The surface that this antibody Fv covered on its target, a bacterial aldolase, was mostly helical: a hydrophobic patch of phenylalanine, alanine and valine, bordered by charged side chains and a short loop. All structures and effects on binding described here were computed, not measured.

Target sequence: MTTFNDREKGFESKFALDQDQEFRAMARRNKLLGLWAAEKMGLSADSSEEYAKAVVRADFEQPGEEDVFRKIAGDFKGSGLTVSEGEIRSKMDELASMARDQVRAGE

Starting Fv: VH: QVQLVQSGAEVKKPGSSVKVSCKASGGIFSRYGYHWVRQAPGQGLEWMGGISLLLGLTDYNQRFKGRVTITADESTSTAYMELSSLRSEDTAVYYCAREILKPGQLGLLDYWGQGTLVTVSS VL: DIVMTQTPLSLSVTPGQPASISCRSSQSLLAKNGKQKLHWYLQKPGQSPQLLIYFASNRFSGVPDRFSGSGSGTDFTLKISRVEAEDVGVYYCMQALDPPYTFGQGTKLEIK

Co-folded model of the target and the binder:
Amino acid sequence: MTTFNDREKGFESKFALDQDQEFRAMARRNKLLGLWAAEKMGLSADSSEEYAKAVVRADFEQPGEEDVFRKIAGDFKGSGLTVSEGEIRSKMDELASMARDQVRAGE
Amino acid sequence: QVQLVQSGAEVKKPGSSVKVSCKASGGIFSRYGYHWVRQAPGQGLEWMGGISLLLGLTDYNQRFKGRVTITADESTSTAYMELSSLRSEDTAVYYCAREILKPGQLGLLDYWGQGTLVTVSS
Amino acid sequence: DIVMTQTPLSLSVTPGQPASISCRSSQSLLAKNGKQKLHWYLQKPGQSPQLLIYFASNRFSGVPDRFSGSGSGTDFTLKISRVEAEDVGVYYCMQALDPPYTFGQGTKLEIK
Repeated sequence: MTTFNDREKGFESKFALDQDQEFRAMARRNKLLGLWAAEKMGLSADSSEEYAKAVVRADFEQPGEEDVFRKIAGDFKGSGLTVSEGEIRSKMDELASMARDQVRAGE
Repeated sequence: QVQLVQSGAEVKKPGSSVKVSCKASGGIFSRYGYHWVRQAPGQGLEWMGGISLLLGLTDYNQRFKGRVTITADESTSTAYMELSSLRSEDTAVYYCAREILKPGQLGLLDYWGQGTLVTVSS
Repeated sequence: DIVMTQTPLSLSVTPGQPASISCRSSQSLLAKNGKQKLHWYLQKPGQSPQLLIYFASNRFSGVPDRFSGSGSGTDFTLKISRVEAEDVGVYYCMQALDPPYTFGQGTKLEIK
């Protein structure tokens, strides 16, 4: 019988040490999302990088899935794009999963 | 406690580069951002840029037109600022400052290094 | 770039008297999270800047309670209720809403 402490350490070590990785994953998702949105809006390479940084900063300042969605949707509308809410939310979920995988892999 | 120790004063010729170091102690290095602010003689404070390893961000003041490079080495707990193509106008004290990386608190510079005088003269 | 304007640029105060420094920004510093992204720093003679007030009104650790900050949007004030000799130096406001982060020109406080 494994001791309670040994078993708890194993599970906690596997998942708990990555609290910093969760911050890194959220920042990575927002960078990827910002780059995707910038491409949709036709921004230059330099402007795309600055836009992606702005998305990372905005979400860190006020965390929340809805605030990120509204920023992206609002910027699309301001650019004259018609991108459905469903497409934006689907991309956010896809990139969140991808970002977690990338951070776990060491990027 | 919290301490930011910068490298010593430098005298440089126009057209050369300088790299200033900032060694941090009193916390987990990667959980803070590190920013560089300079002060020309008799002048105010000018933000140059900053790095946040946790967020994967490096930001620069466009005024320096790509002459500044900010890096950090987690293994030595040291941030660096390199300024290239030096001009006499770059004569200043260069400060590093620590940024608290908490939601809603970006840009809050709580502790500053002692400053590094860089003199650019022929 | 957000322009930060301080008034006065120089202030000479009799010890024990109050002092007031104004900082005005070219646009609102109110973030979406409700915080005023405005900080105050003091640079004593021969020293590095040190944080006094963050988010317009919060005193940093170790800062005496004779220092207070107020204001919102574009207009901010730093007050010292009774100036002491150790308060001499240059006071800077800084906006932290959007990079590039910018400072006011500074206000030099001297004792008469």

Numbering runs sequentially along each chain, not by an antibody scheme. Antibody residues are labelled VH or VL, and unlabelled residues belong to the target.

In CDR-H2, VH Leu54, VH Leu55 and VH Leu57 lay across the patch, while VH Asp59 paired with Lys53 and Arg57. CDR-H3 met Phe60 and Glu61, and VL Lys37 formed a salt bridge to that glutamate. Each round began from the best design so far, called the parent.

Round 1 examined VH G104R, which was predicted to reduce binding sharply. In the parent, this CDR-H3 glycine had hydrogen-bonded through its backbone to Glu61, but the variant could not be placed reliably on the target. The close approach may have required glycine's small size or conformational freedom.

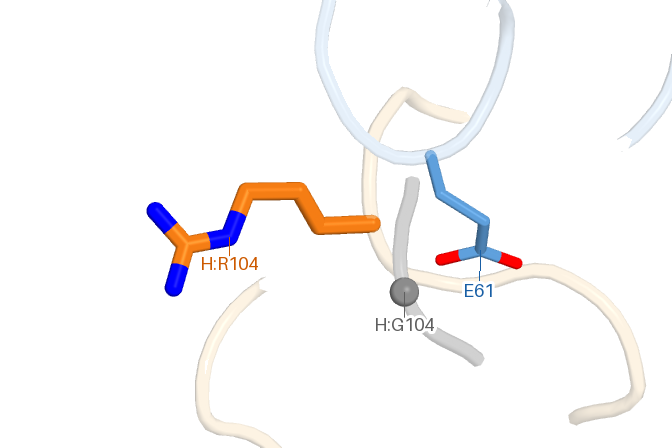
VH G104R is shown beside Glu61, with the old residue in gray, the new in orange and the target in blue. Each close-up shows one of several predicted models, with close polar atoms joined by dashes; the text follows the consensus of the predictions, so the two can differ.

In round 2, predicted binding after VH S30N/R31K/L54F was weaker. VH Lys31 kept the salt bridge to Asp20, and VH Phe54 covered Asp20, Phe23 and Arg24 as leucine had. However, VH Asn30 lost serine's glancing contact with Arg24, and VH Asp59 lost its bridge to Lys53. No single change could be blamed.

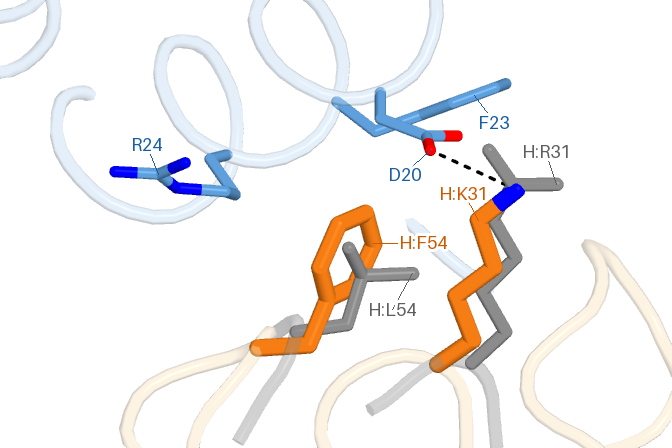
VH L54F and VH R31K are shown with Asp20, Phe23 and Arg24.

Round 3 considered VH L54W/L55W/L57W, which greatly worsened modelled binding. The leucines had formed a nonpolar strip reaching from Phe23 across Ala27 and Phe60 to Val56. With tryptophans, no dependable arrangement emerged, suggesting that the patch could not accommodate so much bulk.

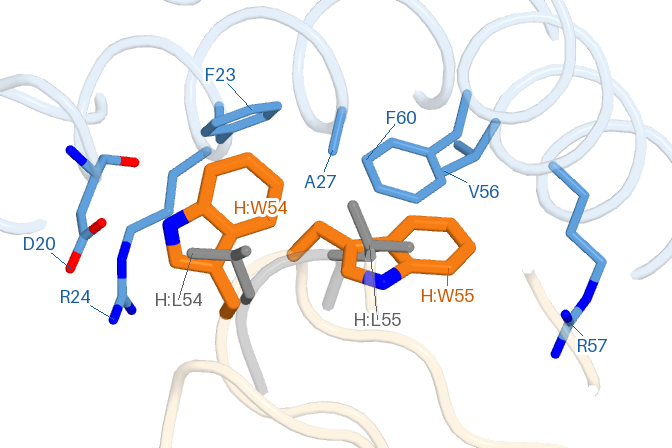
VH L54W and VH L55W are overlaid on the parent's pose near Phe23, Ala27, Val56 and Phe60.

Relative to the parent, VH L55F in round 4 was expected to bind far worse. Leucine had rested against Ala27 and Phe60, whereas phenylalanine left the binding mode uncertain. Both are hydrophobic, so the likely difficulty was the ring's size and shape.

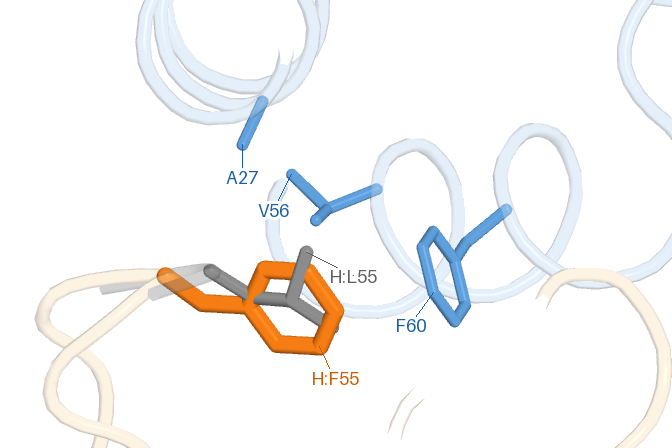
VH L55F is overlaid on the parent's pose beside Ala27, Val56 and Phe60.

Round 5 tested VH L106R, and the prediction was reduced binding. This CDR-H3 leucine had packed against Arg57, Phe60 and Glu61, with a backbone hydrogen bond to the glutamate. The variant had no trustworthy pose, but a positive charge beside Arg57 was plausibly a poor exchange for nonpolar packing.

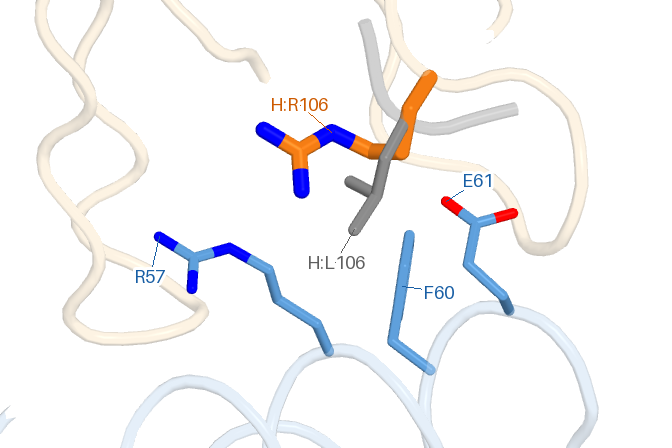
VH L106R is shown with Arg57, Phe60 and Glu61.

Computed binding after VH G104R/L106Y, in round 6, was much weaker. Both original residues had bonded to Glu61, and without them the Fv found no convincing position. Because the arginine had done similar harm alone, the tyrosine's effect remained unknown.

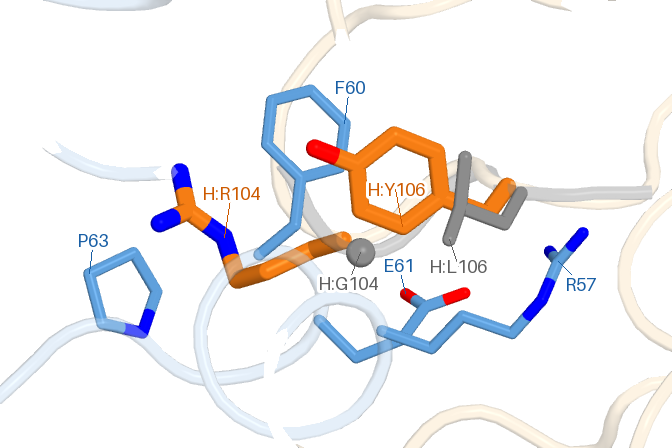
VH G104R/L106Y is overlaid on the parent's pose near Arg57, Phe60, Glu61 and Pro63.

Round 7 combined VH R31H/L106M with VL K32L, which left predicted binding about the same. VH His31 replaced the salt bridge to Asp20 with a hydrogen bond, and VH Met106, flexible and nonpolar, reproduced leucine's contacts. VL Leu32 grazed Gln62 as lysine had, while VH Leu101 gained packing against Phe60. The starting design remained the parent.

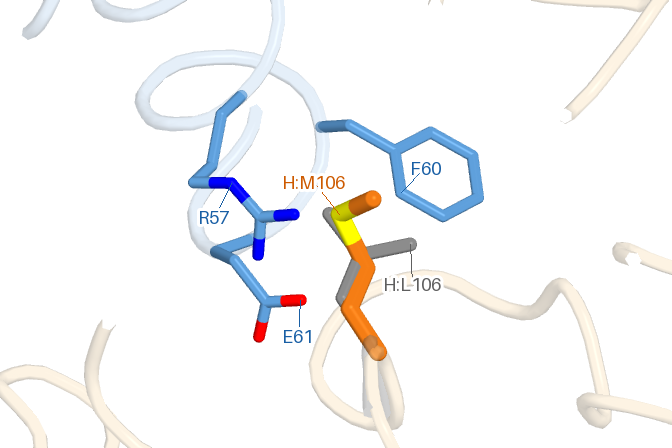
VH L106M is shown with Arg57, Phe60 and Glu61.

Compared with that parent, VH S30R in round 8 was predicted to bind better. The CDR-H1 serine had only brushed Arg24, whereas the longer arginine packed against Asp20. Reaching this acidic residue apparently outweighed the like charge of nearby Arg24. The variant became the parent.

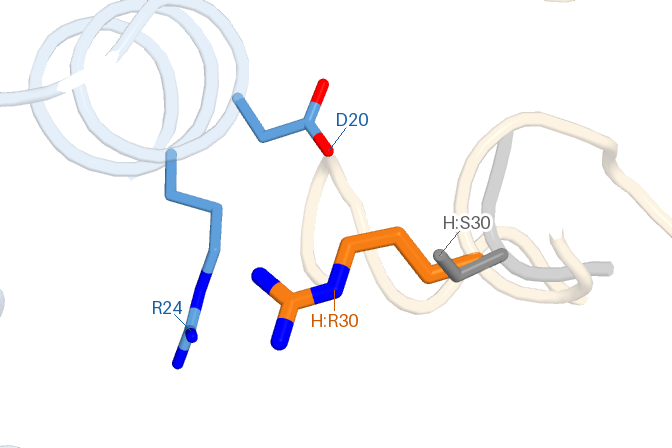
VH S30R is shown with Asp20 and Arg24.

Round 9 examined VH R31K/L101M, for which the prediction was reduced binding. VH Arg31 had both packed and paired with Asp20, but lysine scarcely reached it. Packing also lapsed between VH Arg30 and Asp20, VH Leu54 and Arg24, and VH Pro103 and Phe23. VH Met101 lay more fully against Phe60, and contacts with Val56 and Glu61 were gained elsewhere, seemingly without making up the loss.

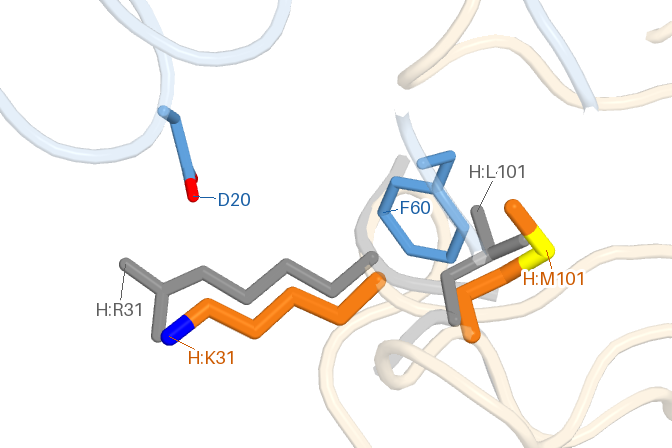
VH R31K/L101M is shown with Asp20 and Phe60.

In round 10, modelled binding after VH L54R was far weaker. Leucine had covered Asp20, Phe23 and Arg24, while arginine gave no reliable complex. Although Asp20 offered a possible partner, the site probably favored a compact nonpolar group over another positive charge beside Arg24.

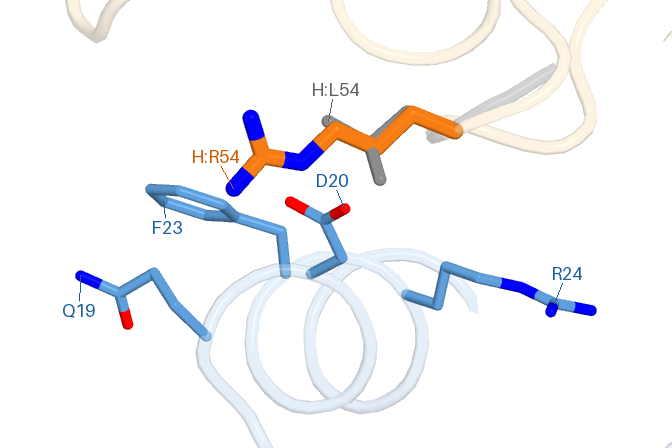
VH L54R is overlaid on the parent's pose near Gln19, Asp20, Phe23 and Arg24.

Round 11 considered VH L54M/K102G, which greatly worsened predicted binding. Methionine retained leucine's partners, and VH Lys102 had made little contact to lose. Yet VH Leu55 no longer packed against Ala27, nor VH Pro103 against Phe23 and Phe60. Glycine may have loosened CDR-H3, or methionine may have shifted CDR-H2.

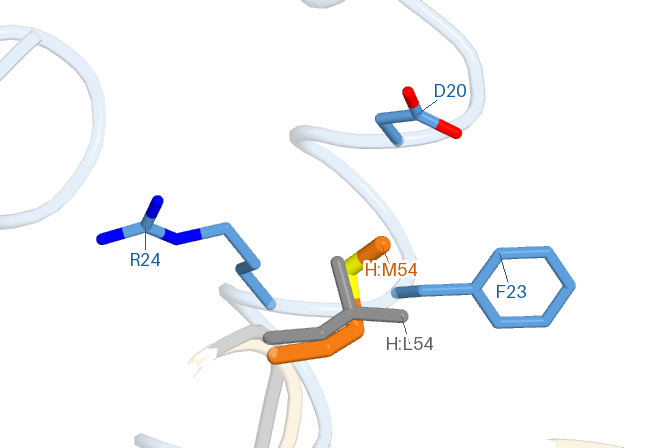
VH L54M is shown with Asp20, Phe23 and Arg24.

Relative to the parent, VH R31H/Q105Y in round 12 was expected to bind about equally well. Histidine again offered Asp20 a hydrogen bond in place of a salt bridge. VH Tyr105 bonded to Glu61 through its backbone, as glutamine had, which may explain why that change was tolerated. VH Gly104 gained a bond to the Glu61 backbone while VL Asn33 lost one. The parent was retained.

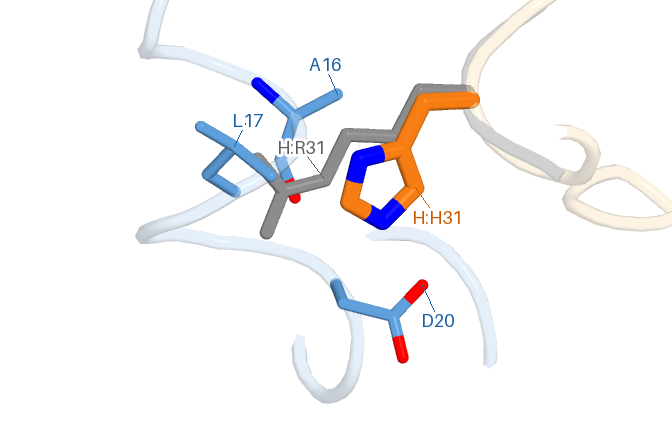
VH R31H is shown near Ala16, Leu17 and Asp20, with the parent overlaid on the new pose.

Round 13 tested VH T58I/K102R, which was predicted to enhance binding. VH Ile58 kept threonine's backbone hydrogen bond to Lys53, and VH Arg102 merely skimmed Phe60, where lysine had skimmed both Phe60 and Glu61. These contacts did not explain the gain. Both changes were carried forward.

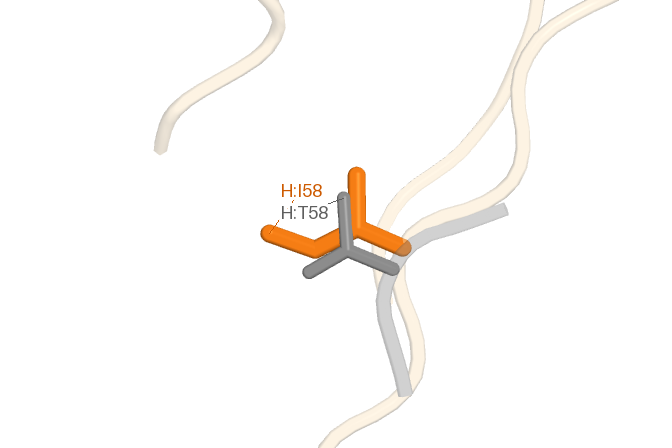
VH T58I is shown with no target residue near enough to be drawn.

In round 14, computed binding after VH Q105Y with VL A96G/P99L was stronger. VH Tyr105 preserved the backbone bond to Glu61. In CDR-L3, VL Gly96 made no lasting contact, like the alanine before it, and VL Leu99 touched Arg57 less than proline had. Meanwhile, VH Gly104 switched a backbone bond from Phe60 to Glu61. The loops may have settled more favorably, though no one change could be credited. This variant became the parent.

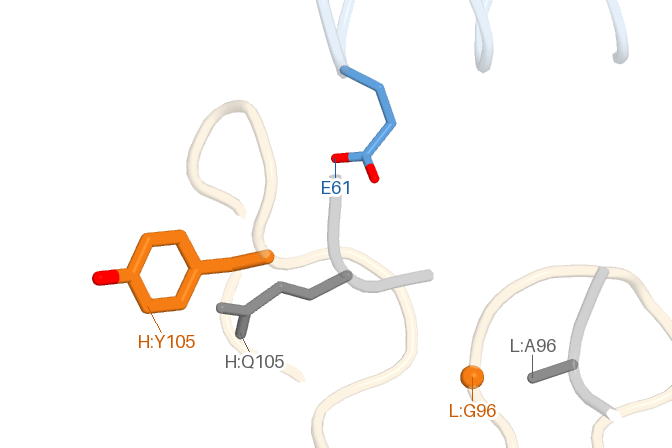
VH Q105Y and VL A96G are shown with Glu61.

Round 15 considered VH I58T/R102K/Y105Q, which worsened predicted binding. Restoring these starting residues preserved the backbone bonds to Lys53 and Glu61 and the faint contact with Phe60. At least one of the replaced side chains therefore seemed to matter, perhaps by shaping its loop, and the parent was kept.

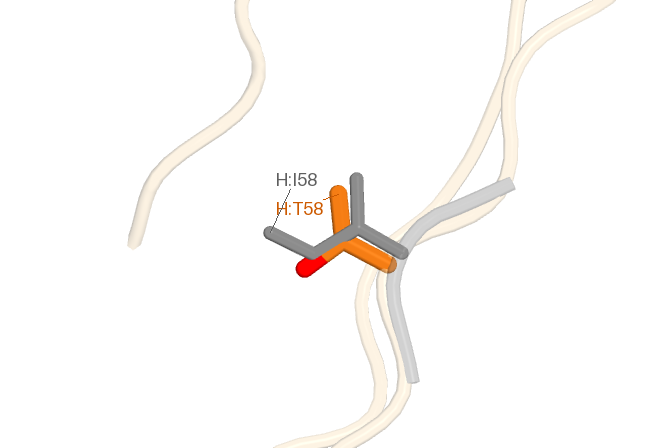
VH I58T is shown with no target residue within drawing distance.

The best design was that of round 14, carrying VH S30R/T58I/K102R/Q105Y and VL A96G/P99L. It was predicted to bind far better than the starting Fv, with a confidently modelled interface.

Final Fv: VH: QVQLVQSGAEVKKPGSSVKVSCKASGGIFRRYGYHWVRQAPGQGLEWMGGISLLLGLIDYNQRFKGRVTITADESTSTAYMELSSLRSEDTAVYYCAREILRPGYLGLLDYWGQGTLVTVSS VL: DIVMTQTPLSLSVTPGQPASISCRSSQSLLAKNGKQKLHWYLQKPGQSPQLLIYFASNRFSGVPDRFSGSGSGTDFTLKISRVEAEDVGVYYCMQGLDLPYTFGQGTKLEIK

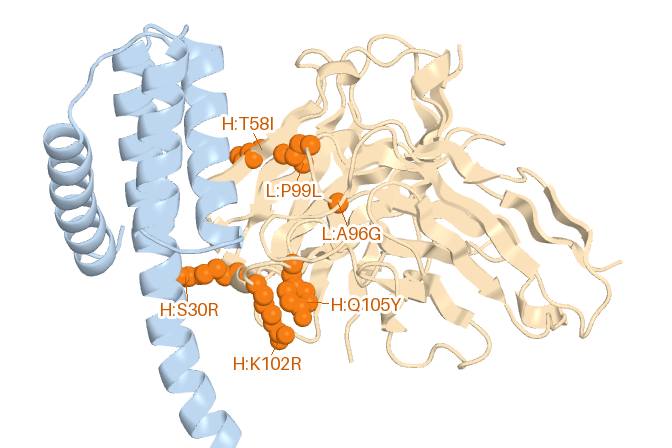
The final complex is shown with the target in pale blue, the Fv in pale orange and the changed side chains as orange spheres.

On this target, the predictions favored moderately sized aliphatic side chains over the patch formed by Phe23, Ala27, Val56 and Phe60. That meant leucine at VH positions 54, 55 and 57, proline at VH 103, and leucine or possibly methionine at VH 106. Glu61 was held by VL Lys37 and the backbone of VH 104 to 106, with glycine preferred at VH 104. At the charged rim, the favored design placed arginines at VH 30 and 31 near Asp20, and VH Asp59 against Lys53 and Arg57. VH Ile58, VH Arg102 and VH Tyr105 were favored as a group. The predictions argued against aromatic bulk in the CDR-H2 leucine strip and against arginine at VH 54, 104 or 106. Lysine at VH 31, methionine at VH 54 and glycine at VH 102 were also suspect, although they were seen only alongside other changes.